# Reading an Antibody Interface on a Chlamydial Phosphoramidase

The target was purine nucleoside phosphoramidase from Chlamydiota, and the binder was an antibody Fv, made of a heavy-chain and a light-chain variable domain.

Target sequence: MVTIFEKIINKEVSATILYEDDLVIAIKDKFPKAPVHLLIISKKVIESFQEIEKNDLSIVGKMIEVSQKLAKEFKIEKAYRLLTNVGEDAGQSIFHLHFHLLGGRVMSEDVID

Starting binder, heavy-chain then light-chain: VH: EVQLQQSGPVLVKPGASVKISCKASGYTFTDYAMHWVRQSNGKSLEWIGRISTNSGATSYKHNFKDKASLTVDKSSSTAYMELHSLTSEDSAVYYCARVLPPYWGQGTTLTVSS VL: QAVVTQESALTTSPGETVTLTCRSSTGAVTEDNYANWVQEKPDHLFTGLIAGTSNRNPGVPARFSGSLIGDKAALTITGAQTEDEAIYFCALYYNDLWVFGGGTKLTVL

The two are predicted to dock like this:
Amino acid sequence: MVTIFEKIINKEVSATILYEDDLVIAIKDKFPKAPVHLLIISKKVIESFQEIEKNDLSIVGKMIEVSQKLAKEFKIEKAYRLLTNVGEDAGQSIFHLHFHLLGGRVMSEDVID
Amino acid sequence: EVQLQQSGPVLVKPGASVKISCKASGYTFTDYAMHWVRQSNGKSLEWIGRISTNSGATSYKHNFKDKASLTVDKSSSTAYMELHSLTSEDSAVYYCARVLPPYWGQGTTLTVSS
Amino acid sequence: QAVVTQESALTTSPGETVTLTCRSSTGAVTEDNYANWVQEKPDHLFTGLIAGTSNRNPGVPARFSGSLIGDKAALTITGAQTEDEAIYFCALYYNDLWVFGGGTKLTVL
Repeated sequence: MVTIFEKIINKEVSATILYEDDLVIAIKDKFPKAPVHLLIISKKVIESFQEIEKNDLSIVGKMIEVSQKLAKEFKIEKAYRLLTNVGEDAGQSIFHLHFHLLGGRVMSEDVID
Repeated sequence: EVQLQQSGPVLVKPGASVKISCKASGYTFTDYAMHWVRQSNGKSLEWIGRISTNSGATSYKHNFKDKASLTVDKSSSTAYMELHSLTSEDSAVYYCARVLPPYWGQGTTLTVSS
Repeated sequence: QAVVTQESALTTSPGETVTLTCRSSTGAVTEDNYANWVQEKPDHLFTGLIAGTSNRNPGVPARFSGSLIGDKAALTITGAQTEDEAIYFCALYYNDLWVFGGGTKLTVL
């Protein structure tokens, strides 16, 4: 099944695009959980963080670089959470590698609810 | 300028297969999926399916899963739709289309007649 | 299963504002339905107008705007012109599928 991220990458459905190159696209989350909630998405379909292979590391490096760039751009570089979920039981609902970048509010040190 | 140039009209007999082409120009082909739509008897539009031009992944409306096969050739910036086991009910004008921003091909008239 | 419904015909006059609607059988139309609007003129000439509810295609006159109004997607023509006489189709996105409405014939007299 083609995920919503593939459809955004292929310009079939709209999203607020904040960054794009040939490896990575970054968008605003449509249902934000913080005042700043961004998604940094690999253009190559990689199902999850656990499915990253050696040949994919340059893509992941670009995802990290874009995360730092956008954190500065959105003025959250001193306080943000960067996470990715692996597997349905850990909250992954879209099986296409992406990072959540969350900030713009005070967040608790609680890692798990 | 964005252009989607489709292959010419086709007249075939029932049971045949045809392959319709859609050549894209004026943009980066692999950045945009290609969608296919038909219009029967100058009336309603039916969405047939779409193809990811970078990955080749496809989605079809369920009634077209066994009727249509979508492919792409990245090197020629061309999308293809093959239609199988044609009947007179498949006579229509077939369009390729891009969604965001939207652009449509000129259409390909398919006539299936005995 | 989803049915997309449009007015079959509307009549307006040059300079008037007219709104075409696009209704979903499954409930209210939202931004997640990514409403698309296309114009058909004589001899199967299709021009894409709006995608993603409100994103106007480059080159489309500013008098065309897309929105959500109540439960429906809407195409509004502010100051209709005689050349706007055409058939207008909407399409709504349902997860992995698109569904077209039956089209609205707009007459400008």

Antibody residues are numbered sequentially along each chain, not by an antibody numbering scheme. Both the structures and the binding outcomes described here were computed from models of the complex; none was measured.

## The site

The modeled antibody sat over a helix near the start of the target and the loop that follows it. Target Lys7 and Asn10 belong to the helix; target Lys11, Glu12, Val13 and Ser14 belong to the loop. The surface therefore mixes positive charge, one prominent acid and a small nonpolar patch.

In the starting model, heavy-chain Ala33 paired backbone to backbone with target Asn10, and heavy-chain Leu100 did the same with target Lys11. Heavy-chain Arg50 formed a salt bridge with target Glu12, which also accepted contact from heavy-chain His35. On the light-chain side, Tyr93, Asn95 and Asp96 gathered around target Lys7. Each round below changed one or two residues of the incumbent, the best design so far.

## Round 1: heavy-chain Asp31Tyr/Asn54Ile

Asp31, in CDR-H1, lightly touched target Ile9, Asn10 and Lys11. Asn54, in CDR-H2, grazed target Ile9 and Asn10. Heavy-chain Asp31Tyr/Asn54Ile was worth a look, because it was predicted to improve binding to the target, and the pair became the incumbent. Tyr31 now rested on target Glu20 and hydrogen-bonded to target Asp22, while Ile54 still only grazed the helix. The larger, uncharged Tyr probably suited this acidic edge better than Asp, but the round did not separate the two replacements.

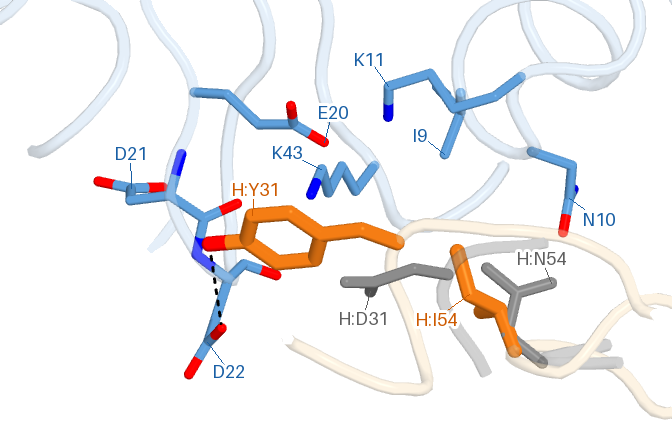
Heavy-chain Asp31Tyr/Asn54Ile near target Glu20, Asp22 and Lys43, with the old side chains gray, the new ones orange and the target's residues blue. Each close-up shows one of several predicted models, with close polar atoms joined by dashes; the text goes by what most predictions agree on, which may be fewer bonds.

## Round 2: heavy-chain Ala33Leu and light-chain Tyr93Phe

Heavy-chain Ala33 held its backbone pairing with target Asn10 and lay against target Asn10 and Glu12. Light-chain Tyr93, in CDR-L3, hydrogen-bonded to target Lys7 and covered target Lys7 and Val13. The modeled complex suggested that this pair, versus the incumbent, greatly loosened binding to the target, so the incumbent stayed. The model did not settle on a trustworthy placement, so the new contacts cannot be described. Leu is bulkier than Ala, which may have crowded a close-fitting spot, though the effect of Tyr93Phe was not isolated.

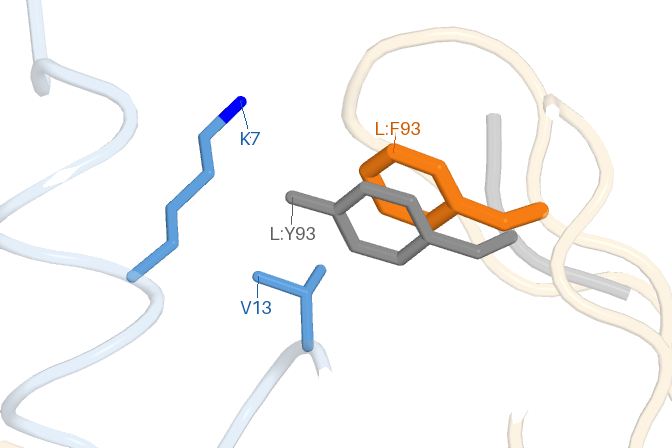
Light-chain Tyr93Phe, laid onto the earlier design's pose, beside target Lys7 and Val13.

## Round 3: heavy-chain Tyr31Asp/Leu100Gly

Tyr31 rested on target Glu20 and hydrogen-bonded to target Asp22. Leu100, in CDR-H3, covered target Lys11, Val13 and Ser14. For this binder, heavy-chain Tyr31Asp/Leu100Gly was predicted to hinder binding, and the incumbent stayed. Asp31 gained a salt bridge with target Lys43 but sat close to the like charge of target Glu20, and Gly100 kept only a slight touch on target Lys11. Lost nonpolar cover at position 100 and repulsion at position 31 are both plausible causes, and the round cannot apportion them.

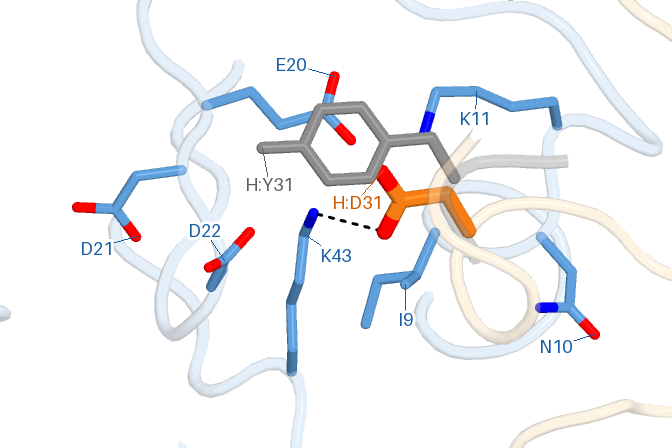
Heavy-chain Tyr31Asp near target Glu20, Asp22 and Lys43.

## Round 4: heavy-chain Tyr31Asn

This round changed Tyr31 alone, with its contacts to target Glu20 and Asp22 as before. Heavy-chain Tyr31Asn was worth a look, because it was predicted to leave binding to the target about where it was; the incumbent was kept. Asn31 hydrogen-bonded to target Lys43 instead, and light-chain Tyr93 no longer lay against target Lys7. One polar contact may have roughly offset what the aromatic ring gave up.

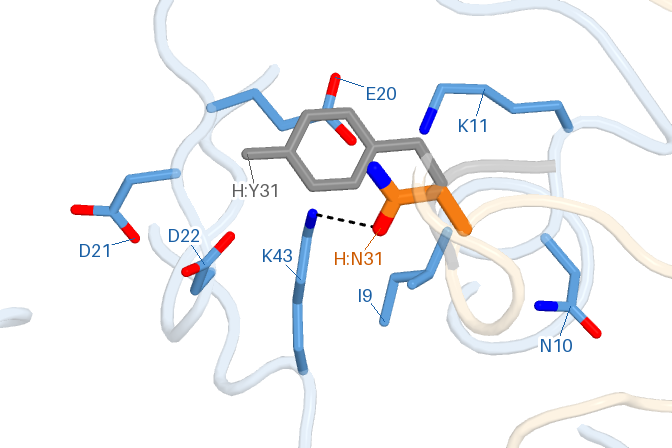
Heavy-chain Tyr31Asn near target Glu20, Asp22 and Lys43.

## Round 5: heavy-chain Thr28Ser/Tyr32Arg

Thr28 made no lasting contact with the target, while Tyr32, in CDR-H1, lay across target Lys11. The modeled complex suggested that heavy-chain Thr28Ser/Tyr32Arg, versus the incumbent, loosened binding to the target by a wide margin, and the incumbent stayed. Ser28 remained out of contact. Arg32 still lay along target Lys11, but now with two positive charges close together, and that repulsion is a likely contributor.

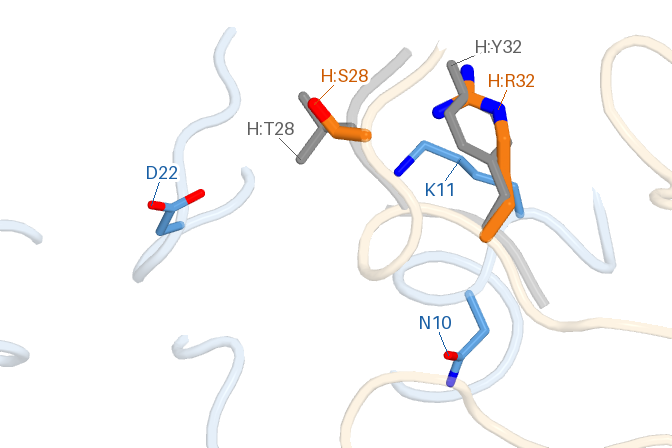
Heavy-chain Tyr32Arg and Thr28Ser near target Asn10, Lys11 and Asp22.

## Round 6: heavy-chain Tyr31Arg/Tyr32Glu

Tyr31 contacted target Glu20 and Asp22, and Tyr32 covered target Lys11. On paper, each new charge faced an opposite one. For this binder, heavy-chain Tyr31Arg/Tyr32Glu was predicted to hinder binding severely, and the incumbent stayed. No reliable placement emerged, so no new contacts can be read. Losing two neighboring aromatic rings may have cost more than opposite charges could return.

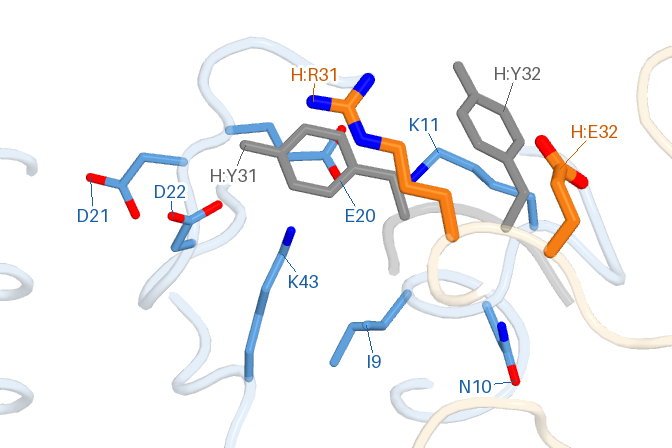
Heavy-chain Tyr31Arg/Tyr32Glu near target Lys11, Glu20 and Asp22.

## Round 7: heavy-chain Leu100Pro and light-chain Tyr34Asn

Heavy-chain Leu100 covered target Lys11, Val13 and Ser14; light-chain Tyr34, in CDR-L1, lay against target Val13. This pair was worth a look, because it was predicted to impair binding to the target, and the incumbent stayed. Pro100 kept only target Lys11, Asn34 made a faint touch on target Glu12, and light-chain Tyr93 lost its contacts with target Lys7. Both replacements uncovered nonpolar Val13, a likely shared cause.

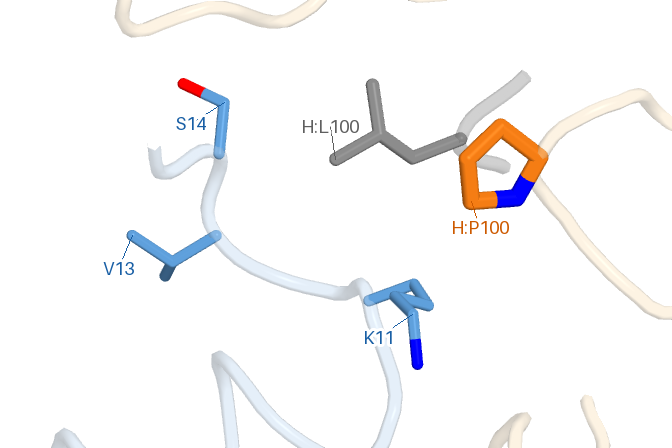
Heavy-chain Leu100Pro beside target Lys11, Val13 and Ser14.

## Round 8: heavy-chain Leu100Lys

Here Leu100, with its cover over target Lys11, Val13 and Ser14, was replaced alone. The modeled complex suggested that heavy-chain Leu100Lys, versus the incumbent, loosened binding to the target drastically, and the incumbent stayed. The model gave no dependable placement. A positive charge in place of a nonpolar side chain, with target Lys11 nearby, probably explains much of the loss.

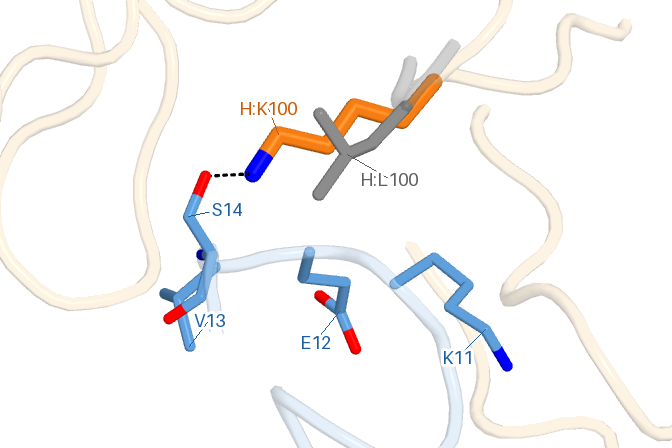
Heavy-chain Leu100Lys near target Lys11, Val13 and Ser14.

## Round 9: heavy-chain Ala33Lys/Val99Leu

Ala33 paired with target Asn10 through its backbone and also contacted target Glu12. Val99, in CDR-H3, touched target Lys11 and Glu12 only lightly. For this binder, heavy-chain Ala33Lys/Val99Leu was predicted to hinder binding strongly, and the incumbent stayed. Again no placement could be trusted. The long Lys side chain may not have fitted where small Ala had been, although Val99Leu was not tested apart from it.

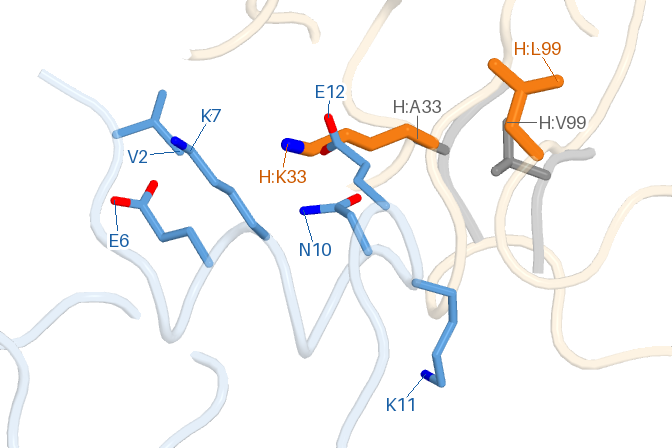
Heavy-chain Ala33Lys/Val99Leu, laid onto the earlier design's pose, near target Asn10, Lys11 and Glu12.

## Round 10: light-chain Tyr93Thr

Light-chain Tyr93 hydrogen-bonded to target Lys7 and lay against target Lys7 and Val13. Light-chain Tyr93Thr was worth a look, because it was predicted to improve binding to the target, and it became the incumbent. Thr93 made no lasting contact, and heavy-chain Tyr31 lost its hydrogen bond to target Asp22. The contacts do not explain the gain; they show only that Tyr93's contacts were dispensable in the model.

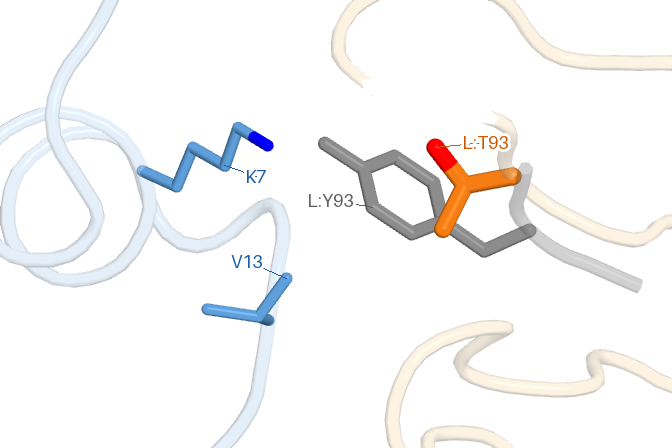
Light-chain Tyr93Thr beside target Lys7 and Val13.

## Round 11: heavy-chain Tyr31Asn

This replacement was tried again, now with light-chain Thr93 in place. Tyr31 lay against target Glu20 and Asp21, and its backbone hydrogen-bonded to target Lys11. The modeled complex suggested that heavy-chain Tyr31Asn, versus the incumbent, loosened binding to the target greatly, and the incumbent stayed. Asn31 again hydrogen-bonded to target Lys43, and heavy-chain Thr30, Ser52 and Thr53 gained hydrogen bonds. In exchange, contacts faded at heavy-chain His35 and Leu100 and at light-chain Asn95. With Tyr93 gone, the binder probably depended more on the broad contact of Tyr31.

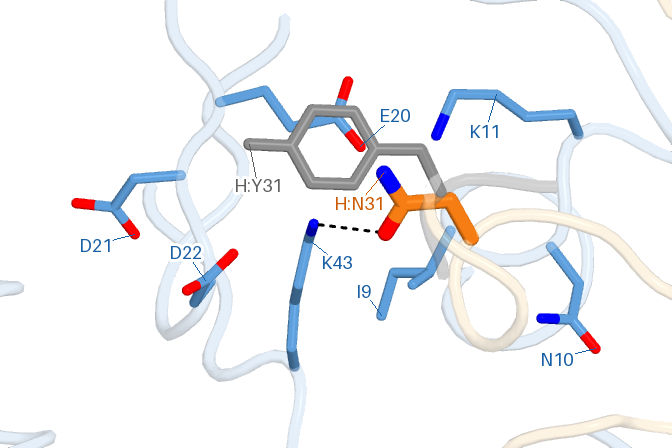
Heavy-chain Tyr31Asn near target Lys11, Glu20, Asp21 and Lys43.

## Round 12: heavy-chain Ile54Asn and light-chain Trp98Gln

Heavy-chain Ile54 grazed target Ile9 and Lys43, and light-chain Trp98, in CDR-L3, grazed target Glu12. For this binder, the pair was predicted to help binding by a large margin, and it became the incumbent. Asn54, the starting residue restored, slightly touched target Asp22 and Lys43; Gln98 made no lasting contact. Such faint contacts do not account for so large a change, and the round does not say which replacement mattered.

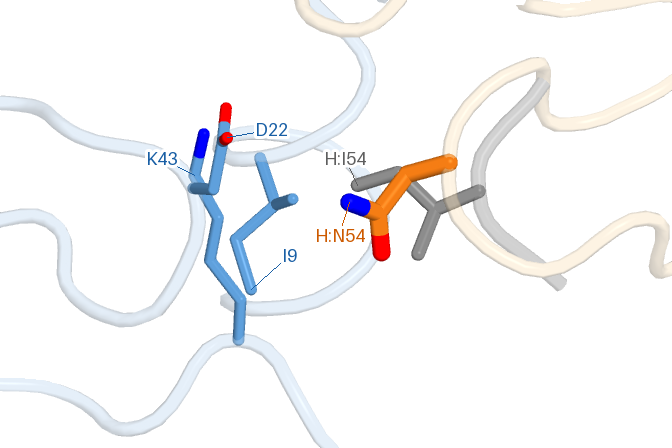
Heavy-chain Ile54Asn near target Ile9, Asp22 and Lys43.

## Round 13: heavy-chain Ser52Gln

Ser52, in CDR-H2, hydrogen-bonded to target Asn10. Heavy-chain Ser52Gln was worth a look, because it was predicted to impair binding to the target, and heavily; the incumbent stayed. Gln52 lay against target Asn10 and hydrogen-bonded to target Glu6 instead. The longer side chain probably disturbed a spot that suited a small one.

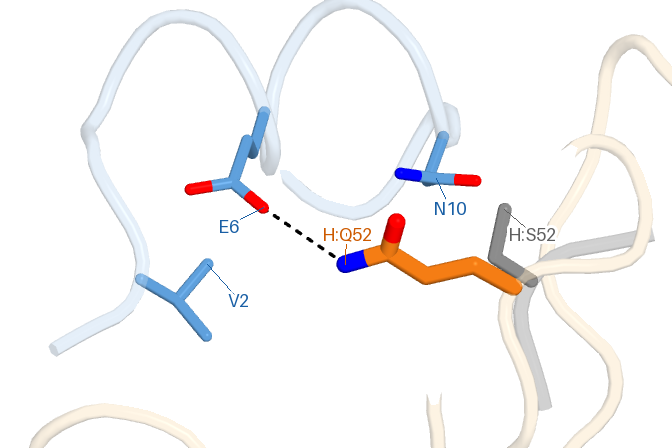
Heavy-chain Ser52Gln near target Glu6 and Asn10.

## Round 14: heavy-chain Tyr31Lys/Ser52Tyr

Tyr31 contacted target Lys11, Glu20 and Asp21, and Ser52 hydrogen-bonded to target Asn10. The modeled complex suggested that heavy-chain Tyr31Lys/Ser52Tyr, versus the incumbent, loosened binding to the target severely, and the incumbent stayed. Lys31 kept only target Glu20. Tyr52 reached target Val2, Asn10 and Glu12, yet heavy-chain Ala33 and His35 lost contacts. The bulk of Tyr52 may have displaced these neighbors, though Tyr31Lys could also have contributed.

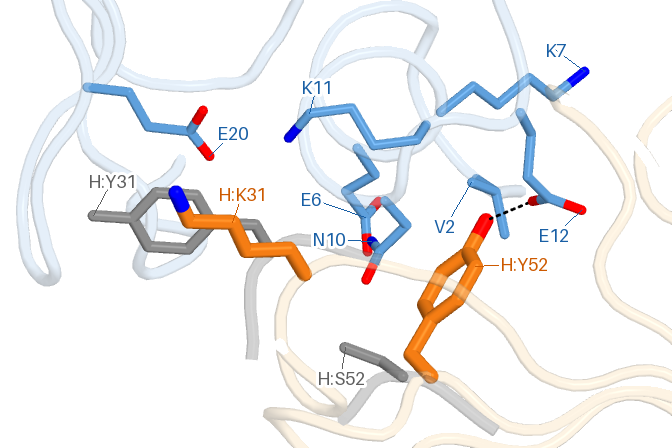
Heavy-chain Tyr31Lys/Ser52Tyr near target Asn10, Glu12 and Glu20.

## Round 15: heavy-chain Arg50Lys and light-chain Tyr34Phe

Heavy-chain Arg50, in CDR-H2, held its salt bridge with target Glu12, and light-chain Tyr34 lay against target Val13. For this binder, the pair was predicted to hinder binding badly, and the incumbent stayed. Lys50 kept the salt bridge and Phe34 kept target Val13, both also resting on target Glu12, while heavy-chain His35 lost its packing there. These modest shifts do not clearly explain the size of the loss.

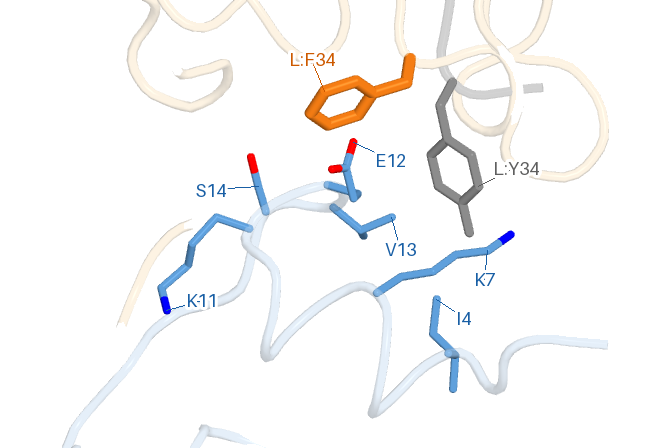
Light-chain Tyr34Phe near target Glu12 and Val13.

## Round 16: heavy-chain Ala33Asn/Ser52Thr

Ala33 paired with target Asn10 through its backbone, and Ser52 hydrogen-bonded to the same target residue. Heavy-chain Ala33Asn/Ser52Thr was worth a look, because it was predicted to impair binding to the target by a wide margin, and the incumbent stayed. No placement was reliable. Both new side chains are larger than the old, so crowding around target Asn10 is a reasonable inference.

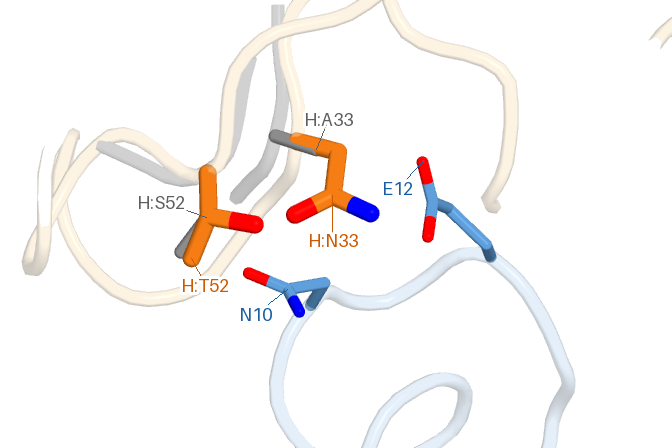
Heavy-chain Ala33Asn/Ser52Thr, laid onto the earlier design's pose, near target Asn10 and Glu12.

## The best design

The design from Round 12 remained the overall best, predicted to bind far better than the start. It differs from the start by heavy-chain Asp31Tyr and light-chain Tyr93Thr and Trp98Gln; heavy-chain position 54 is back to Asn.

Final binder, heavy-chain then light-chain: VH: EVQLQQSGPVLVKPGASVKISCKASGYTFTYYAMHWVRQSNGKSLEWIGRISTNSGATSYKHNFKDKASLTVDKSSSTAYMELHSLTSEDSAVYYCARVLPPYWGQGTTLTVSS VL: QAVVTQESALTTSPGETVTLTCRSSTGAVTEDNYANWVQEKPDHLFTGLIAGTSNRNPGVPARFSGSLIGDKAALTITGAQTEDEAIYFCALTYNDLQVFGGGTKLTVL

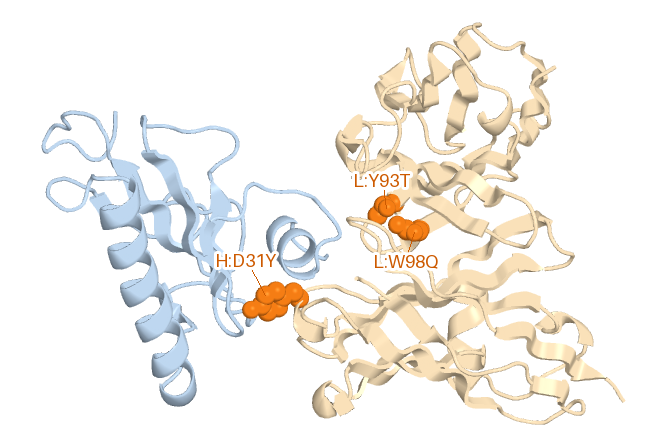
The whole final complex, with the target pale blue, the binder pale orange and the side chains that differ from the start shown as orange spheres.

## What this target wants from a binder

The predictions favor a small residue at heavy-chain position 33, where Ala pairs through its backbone with target Asn10. Leu, Lys and Asn all coincided with large predicted losses, though always beside a second replacement. Ser at heavy-chain 52 also looks best kept: Gln alone was far worse, and Tyr and Thr fared no better in pairs.

Heavy-chain 100 favors a nonpolar side chain with reach, such as Leu, over target Lys11, Val13 and Ser14. Lys alone was strongly disfavored, and Gly and Pro were disfavored in pairs. Heavy-chain 32 favors Tyr over target Lys11; both Arg and Glu appeared in far worse designs, so matching charges is not a dependable substitute for an aromatic ring.

Heavy-chain 31 favors Tyr near target Glu20 and Asp21, but context matters: Asn was neutral beside light-chain Tyr93 and far worse beside Thr93. Heavy-chain Arg50 and light-chain Tyr34 are prudent to keep, with the doubt that they were changed together or with other residues.

Finally, contact is not the same as contribution. Light-chain Tyr93 touched the target more than Thr93 did, yet Thr was predicted to be better. The predictions favor leaving light-chain 93 free of a large aromatic and retaining Gln at light-chain 98 with Asn at heavy-chain 54, although the separate roles of those last two remain unresolved.